Interviewer: The target is the hydrogenase maturation factor HypA from Planctomycetota, possibly one domain of it: MSIVEALIEQVEGEVARAGAAGKVTRLSLSIGRLSGVQPDSIRFAFELLSPGTLVENAALEIEEPPAVCVCAGCGARTELDDFCLECPSCGSRDISIQGGREMLLQTIDLDEE

The starting antibody Fv is: VH: EVQLVQSGAEVKKPGASVKVSCKASGYDIAVLSTYWVRQAPGQGLEWIGEIDPFFNYLNFNEKFKSRATLTVDTSTSTAYLELSSLRSEDTAVYYCARDHIRGYWGQGTLVTVSS VL: DIQMTQSPSSLSASVGDRVTITCKASQNVNWFLAWFQQKPGKAPKGLIRSASTLQSGVPSRFSGSGSGTDFTLTISSLQPEDFATYYCQQENSYPYTFGQGTKVEIK

Structure prediction before any mutation:
Amino acid sequence: MSIVEALIEQVEGEVARAGAAGKVTRLSLSIGRLSGVQPDSIRFAFELLSPGTLVENAALEIEEPPAVCVCAGCGARTELDDFCLECPSCGSRDISIQGGREMLLQTIDLDEE
Amino acid sequence: EVQLVQSGAEVKKPGASVKVSCKASGYDIAVLSTYWVRQAPGQGLEWIGEIDPFFNYLNFNEKFKSRATLTVDTSTSTAYLELSSLRSEDTAVYYCARDHIRGYWGQGTLVTVSS
Amino acid sequence: DIQMTQSPSSLSASVGDRVTITCKASQNVNWFLAWFQQKPGKAPKGLIRSASTLQSGVPSRFSGSGSGTDFTLTISSLQPEDFATYYCQQENSYPYTFGQGTKVEIK
């Protein structure tokens, strides 16, 4: 299933499970910079699929958390937009890459009449 | 207006291939997923697979994965299902459909496989 | 593959009757369950998505309920145009399998 199709169905289920009523006014997403998915692609597909649904006209807020390179050699923690094979600070290959791959629905804001 | 218009009925012999087209109008086929379903005469619905040209992925029912090919030609706004090594049990109406939220469907294409 | 089993396979009913069709999944499908209506010689038409969300333009006499493995489509007051075959489909896991169908016939 397309990412945006899945997002809309996830929102529909979460709202129904919570027993909530009303229009969705805002959706907050976290799309990591190493996820392979561009936020603008999400926005474009959302505009095409959202009319006639409970998320029609919802504001789509997307944060883009970076990955962090953690170096065991020098202890540096470096924010990354791409994968790396060695520490950007010292060149050590003893590194780990943390975060930056998430695709999460964080919050659903409803109309508060 | 959104429409999915499929190619006409086909008669094939066992072992042949068929290529069913699905021409989309009223939306950009490159941005939304297209999925394929078939229905043998007097039988239920069977999901074949889907293609998402925008997020670049494709998924098949394992039953069809070795014989089915899904493509999208964005320049002609047309999706294609190609099914090879046809057998008599492949006789069915083949449907294309757009996305799972609105669920627009083509009119169906009858493919008959007979000796 | 997740098997979807509908009950009954067919039923006869009169205009104005309340009709209930059930769909049981062999595994948890959460709320990722759709219902379709199909008339002879026509493509299926979406009725319900996400177990309970009515598709645009579908009359309010149609409703869906359930989650997990047990789902229900209800037609509160059957109309002449509702005589058709109904299918459930799970959208939780590939392949997106359909139930075998329930034929609703005029009594």

Where do they meet?

Designer: The heavy chain (HC) covers the target's N-terminus and a hydrophobic patch around F44, A45, L48 and L49. The light chain (LC) also reaches M1 and follows the helix bearing E9 and E12. Numbering is sequential along each chain, and residues without HC or LC are the target's. All structures and binding outcomes here are predictions, with no measurements behind them.

Interviewer: What does HC F54L do?

Designer: It is predicted to strengthen binding and becomes the reference. In CDR-H2, phenylalanine touches S41, F44 and A45, whereas leucine keeps only S41. However, HC L32 gains L48 and HC F55 gains V37, so the smaller side chain may let its neighbours settle closer.

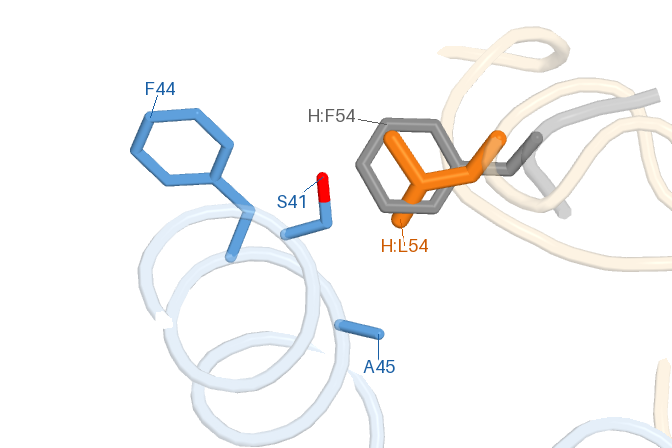
HC F54L beside target S41, F44 and A45, with the old side chain gray, the new orange and the target blue. In every panel, a dashed line is a polar contact in that particular model; the text counts only contacts that most of the models share.

Interviewer: How about HC S33D/E50R with LC F32D/S52P?

Designer: The modelled interaction gets much weaker, with no reliable placement from which to read new contacts. In the reference, HC S33 hydrogen-bonds to E5, HC E50 to the M1 backbone, and LC F32 rests against E9. The new aspartates probably repel those glutamates.

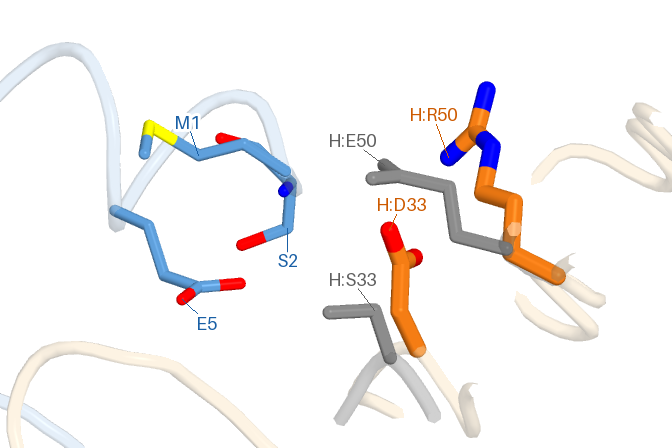
HC S33D/E50R near target M1, S2 and E5.

Interviewer: And HC L54F/D99G with LC W31Y/T53I?

Designer: Predicted binding weakens sharply, and the pose is uncertain. LC W31, in CDR-L1, normally spans Q10, G13 and E14 and hydrogen-bonds to the E9 backbone. Tyrosine may fit differently, or glycine may loosen CDR-H3; this variant cannot separate the causes.

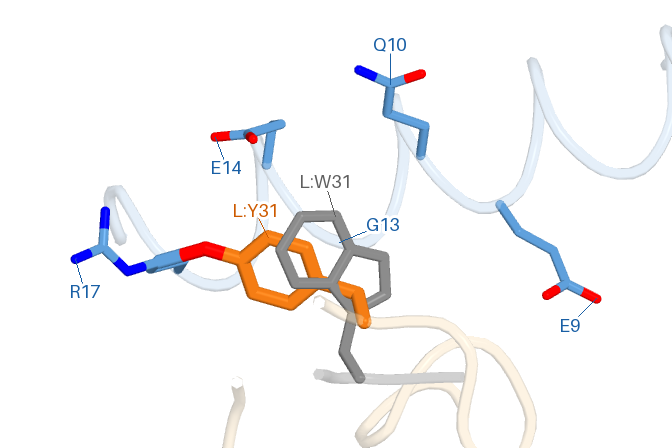
LC W31Y with target E9, Q10, G13, E14 and R17.

Interviewer: What happens with HC V31A/L54Y/D99H and LC W31K?

Designer: These are predicted to weaken binding greatly, leaving no dependable pose. Alanine offers less surface to F44, A45 and L48 than HC V31 does, and lysine lacks a flat ring to lay over G13. Either could contribute.

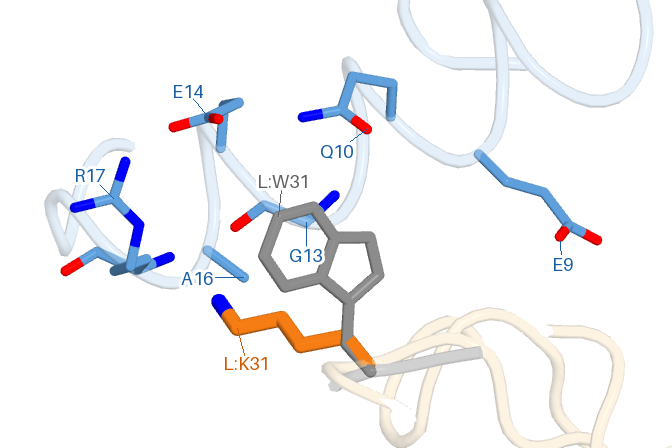
LC W31K, overlaid on the reference pose, near target E9, Q10, G13, E14, A16 and R17.

Interviewer: Take HC L32T/F55L/I101N.

Designer: The modelled interaction is far weaker, and its geometry unresolved. Each heavy-chain loop gives up hydrophobic bulk: HC L32 against A45, L48 and L49, HC F55 against I3, V37 and I42, and HC I101 against I8 and L49. Together that plausibly undermines the nonpolar core.

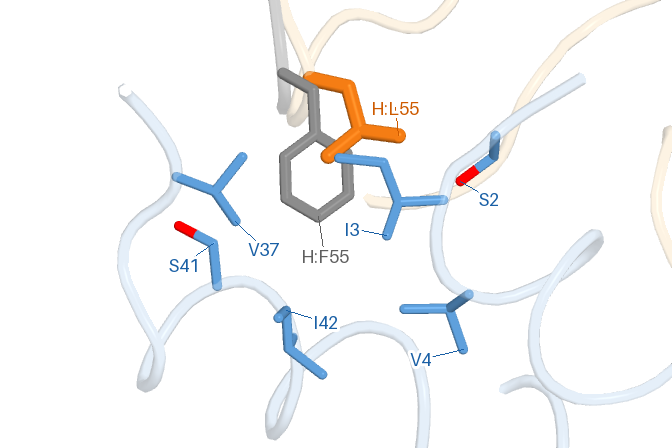
HC F55L, overlaid on the reference pose, among target S2, I3, V4, V37, S41 and I42.

Interviewer: What of HC Y57K/R102K with LC S50K/S52T?

Designer: Binding is predicted to weaken substantially. HC K102 keeps the hydrogen bond to the P51 backbone, and LC K50 forms a salt bridge with E12. But HC Y57's backbone hydrogen bonds to M1 and S2 vanish, and LC W31 loses E9, Q10 and G13. The new charge pair apparently cannot compensate.

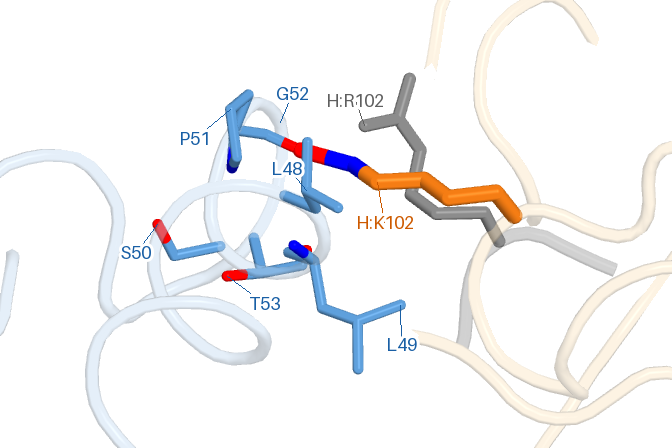
HC R102K beside target L48 through T53.

Interviewer: And HC R102V alone?

Designer: The modelled interaction gets weaker. Arginine reaches from CDR-H3 to the P51 backbone, while valine makes no lasting contact, probably being too short. HC S33 and HC H100 also lose contacts with E5.

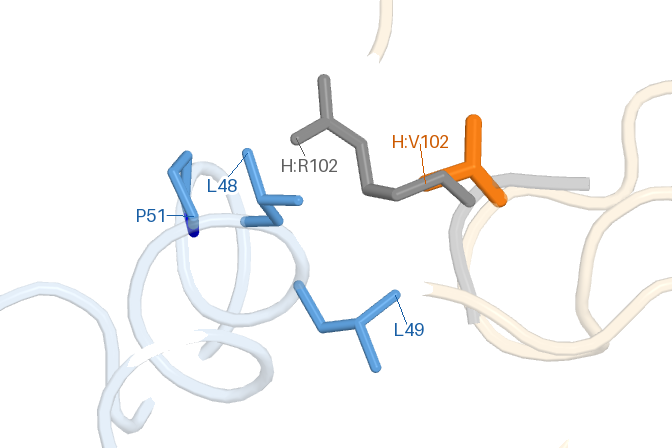
HC R102V near target L48, L49 and P51.

Interviewer: How does HC L32K/E50M with LC W31N fare?

Designer: Predicted binding is far weaker, with no trustworthy arrangement. Likely liabilities are a charge facing L48 and L49, the removal of HC E50's hydrogen-bonding group from M1, and a small amide replacing the LC ring.

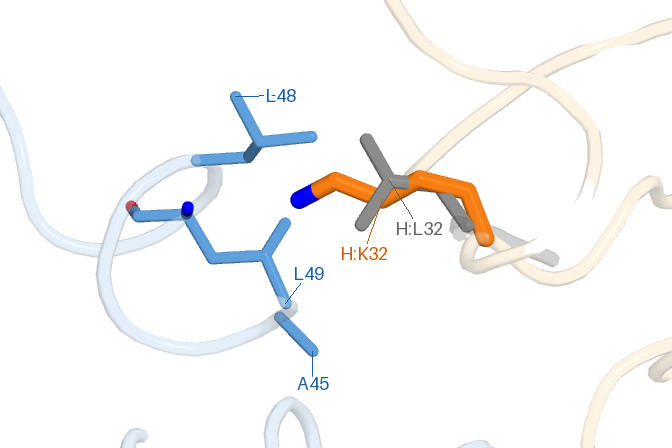
HC L32K, overlaid on the reference pose, facing target A45, L48 and L49.

Interviewer: Consider HC V31I/D52Y/Y57K with LC W31Q.

Designer: That combination is predicted to weaken binding severely, and its placement is unclear. HC D52 and HC Y57, both in CDR-H2, normally hydrogen-bond to S2. Replacing them may release the N-terminus just as LC position 31 loses its aromatic surface.

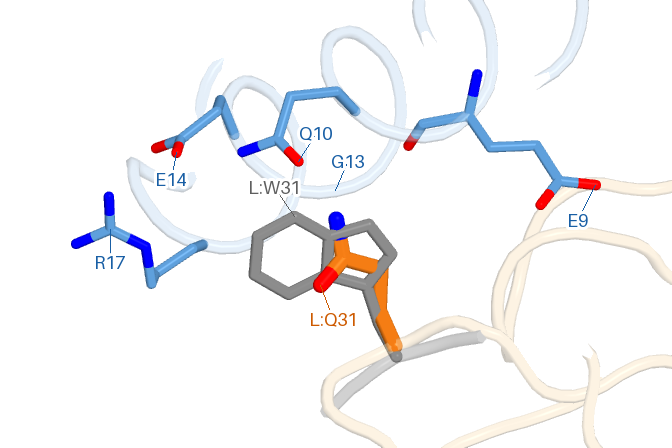
LC W31Q, overlaid on the reference pose, with target E9, Q10, G13, E14 and R17.

Interviewer: What about HC V31D/H100L with LC S93N?

Designer: The modelled interaction weakens greatly, and no pose is convincing. HC H100 lies against M1 and E5, where leucine may substitute poorly for a ring. HC V31D puts charge beside the hydrophobic patch, and LC S93 has no steady contact to lose. No single cause is isolated.

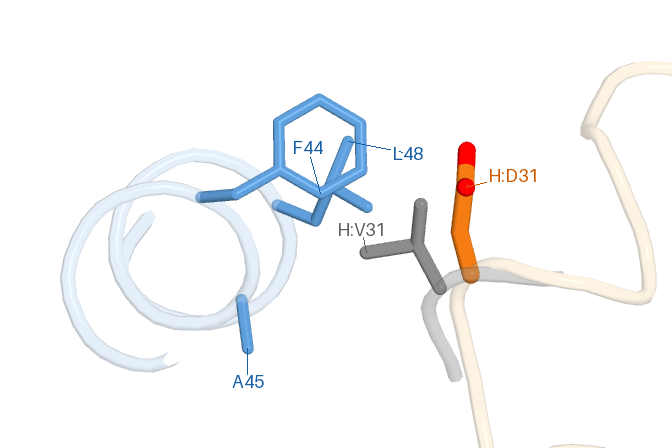
HC V31D beside target F44, A45 and L48.

Interviewer: What does HC L32W do by itself?

Designer: It is predicted to weaken binding. Tryptophan in CDR-H1 keeps L48 and L49 but loses A45, while HC V31, HC D99 and HC H100 each shed a contact. The ring seems too bulky here.

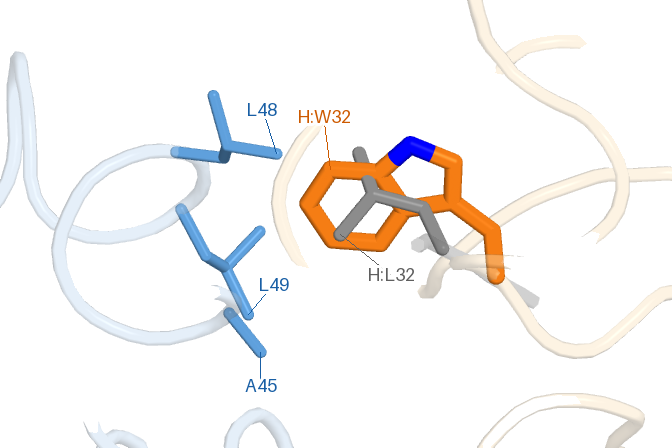
HC L32W with target A45, L48 and L49.

Interviewer: And HC V31D with LC T53I/E91K?

Designer: The modelled interaction gets stronger, making this the reference. In CDR-L3, LC E91 sits near the like-charged E9; lysine forms a salt bridge there and still touches M1. That is a plausible driver, though not isolated. LC I53 keeps E12, and HC D31 keeps F44 and L48, so aspartate is tolerable there.

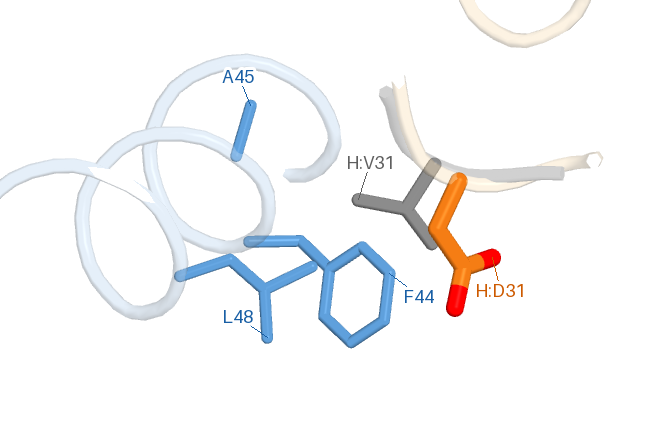
HC V31D next to target F44, A45 and L48.

Interviewer: How about HC S33R/I101L with LC S50M/Y94R?

Designer: Predicted binding drops steeply, without a credible pose. The changes replace hydrogen-bond partners of E5, E12 and the M1 backbone, and reshape HC I101 beside I8. Arginine might suit an acidic helix electrostatically, but perhaps lacks room.

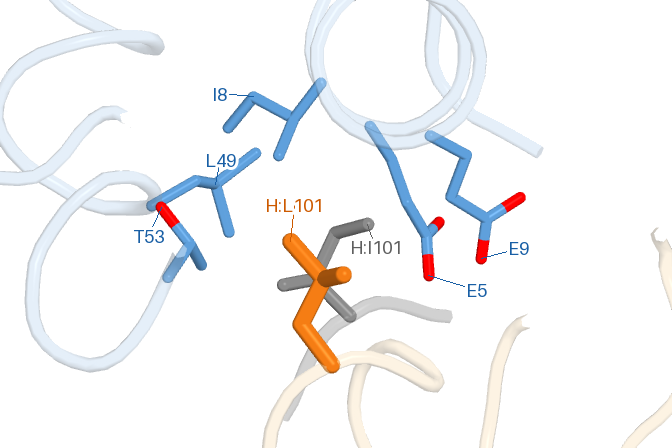
HC I101L among target E5, I8, E9, L49 and T53.

Interviewer: What follows from HC R102F?

Designer: Predicted binding is essentially unchanged, so the reference stays. Phenylalanine trades the P51 hydrogen bond for contacts with L49 and T53. Given valine's result, reach may matter more than charge here.

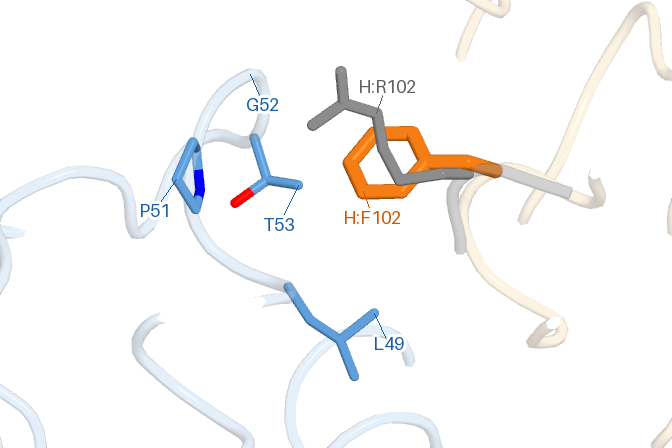
HC R102F near target L49, P51, G52 and T53.

Interviewer: Take HC S33N/P53L/H100Y with LC W31F.

Designer: This variant is predicted to strengthen binding and becomes the reference. HC N33 preserves the E5 hydrogen bond, HC Y100 retains histidine's contacts, and HC L53 makes no steady contact. LC F31 loses the E9 backbone hydrogen bond but lies along E9, Q10, G13 and E14. HC L54 and HC F55 gain contacts, while HC D52 loses its bond to S2. Better overall fit is possible, but the contacts give no clear explanation.

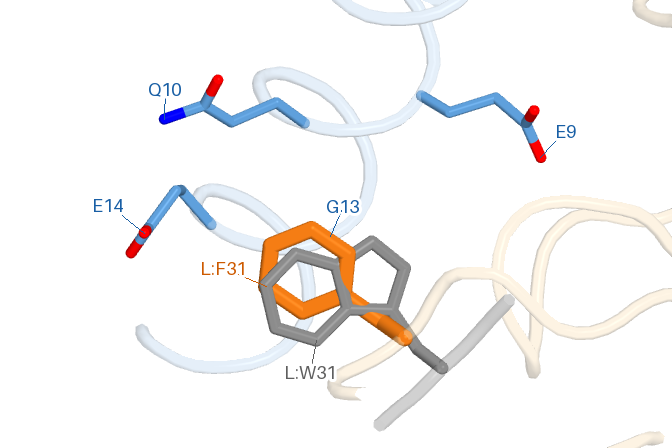
LC W31F along target E9, Q10, G13 and E14.

Interviewer: And LC K91R?

Designer: The modelled interaction stays about the same, and lysine is retained. Arginine keeps both the M1 contact and the E9 salt bridge, suggesting either positive side chain serves.

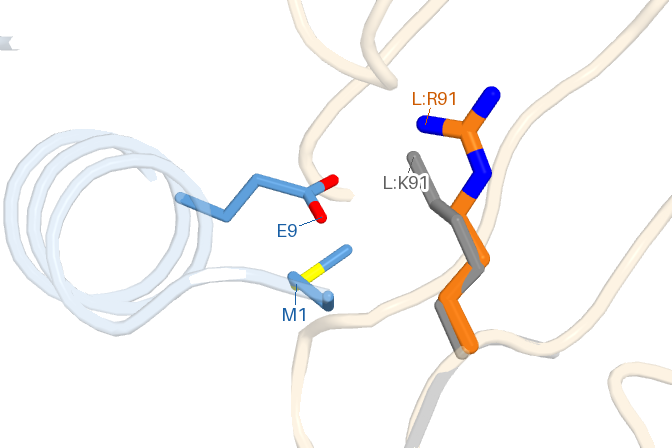
LC K91R with target M1 and E9.

Interviewer: Which design comes out best?

Designer: The one carrying HC V31D/S33N/P53L/F54L/H100Y and LC W31F/T53I/E91K, with a confidently modelled interface and much stronger predicted binding than the start: VH: EVQLVQSGAEVKKPGASVKVSCKASGYDIADLNTYWVRQAPGQGLEWIGEIDLLFNYLNFNEKFKSRATLTVDTSTSTAYLELSSLRSEDTAVYYCARDYIRGYWGQGTLVTVSS VL: DIQMTQSPSSLSASVGDRVTITCKASQNVNFFLAWFQQKPGKAPKGLIRSASILQSGVPSRFSGSGSGTDFTLTISSLQPEDFATYYCQQKNSYPYTFGQGTKVEIK

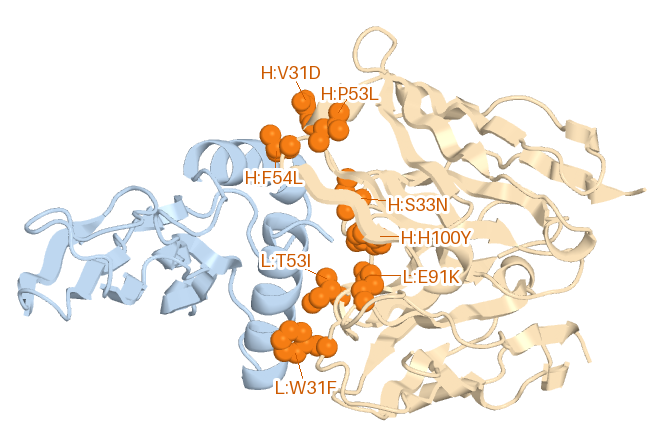
The final complex, with the target pale blue, the binder pale orange and changed side chains as orange spheres.

Interviewer: What does this target want from a binder?

Designer: The predictions favor hydrophobic side chains of fitting size at the nonpolar patch: HC L32, L54, F55 and I101. They favor hydrogen bonds to the N-terminal backbone from HC E50 and Y57 and LC Y94 and Y96, with a ring at HC 100. Along the acidic helix, they favor a small neutral hydrogen-bonding residue at HC 33 for E5, a positive charge at LC 91 for E9, LC R49 and S50 for E12, and phenylalanine at LC 31 over G13.

They disfavor tryptophan at HC 32 and valine at HC 102, where a longer reach seems useful. Less certainly, since those changes come in groups, they argue against stripping hydrophobic bulk, disturbing the N-terminal hydrogen bonds or adding acids opposite the glutamates.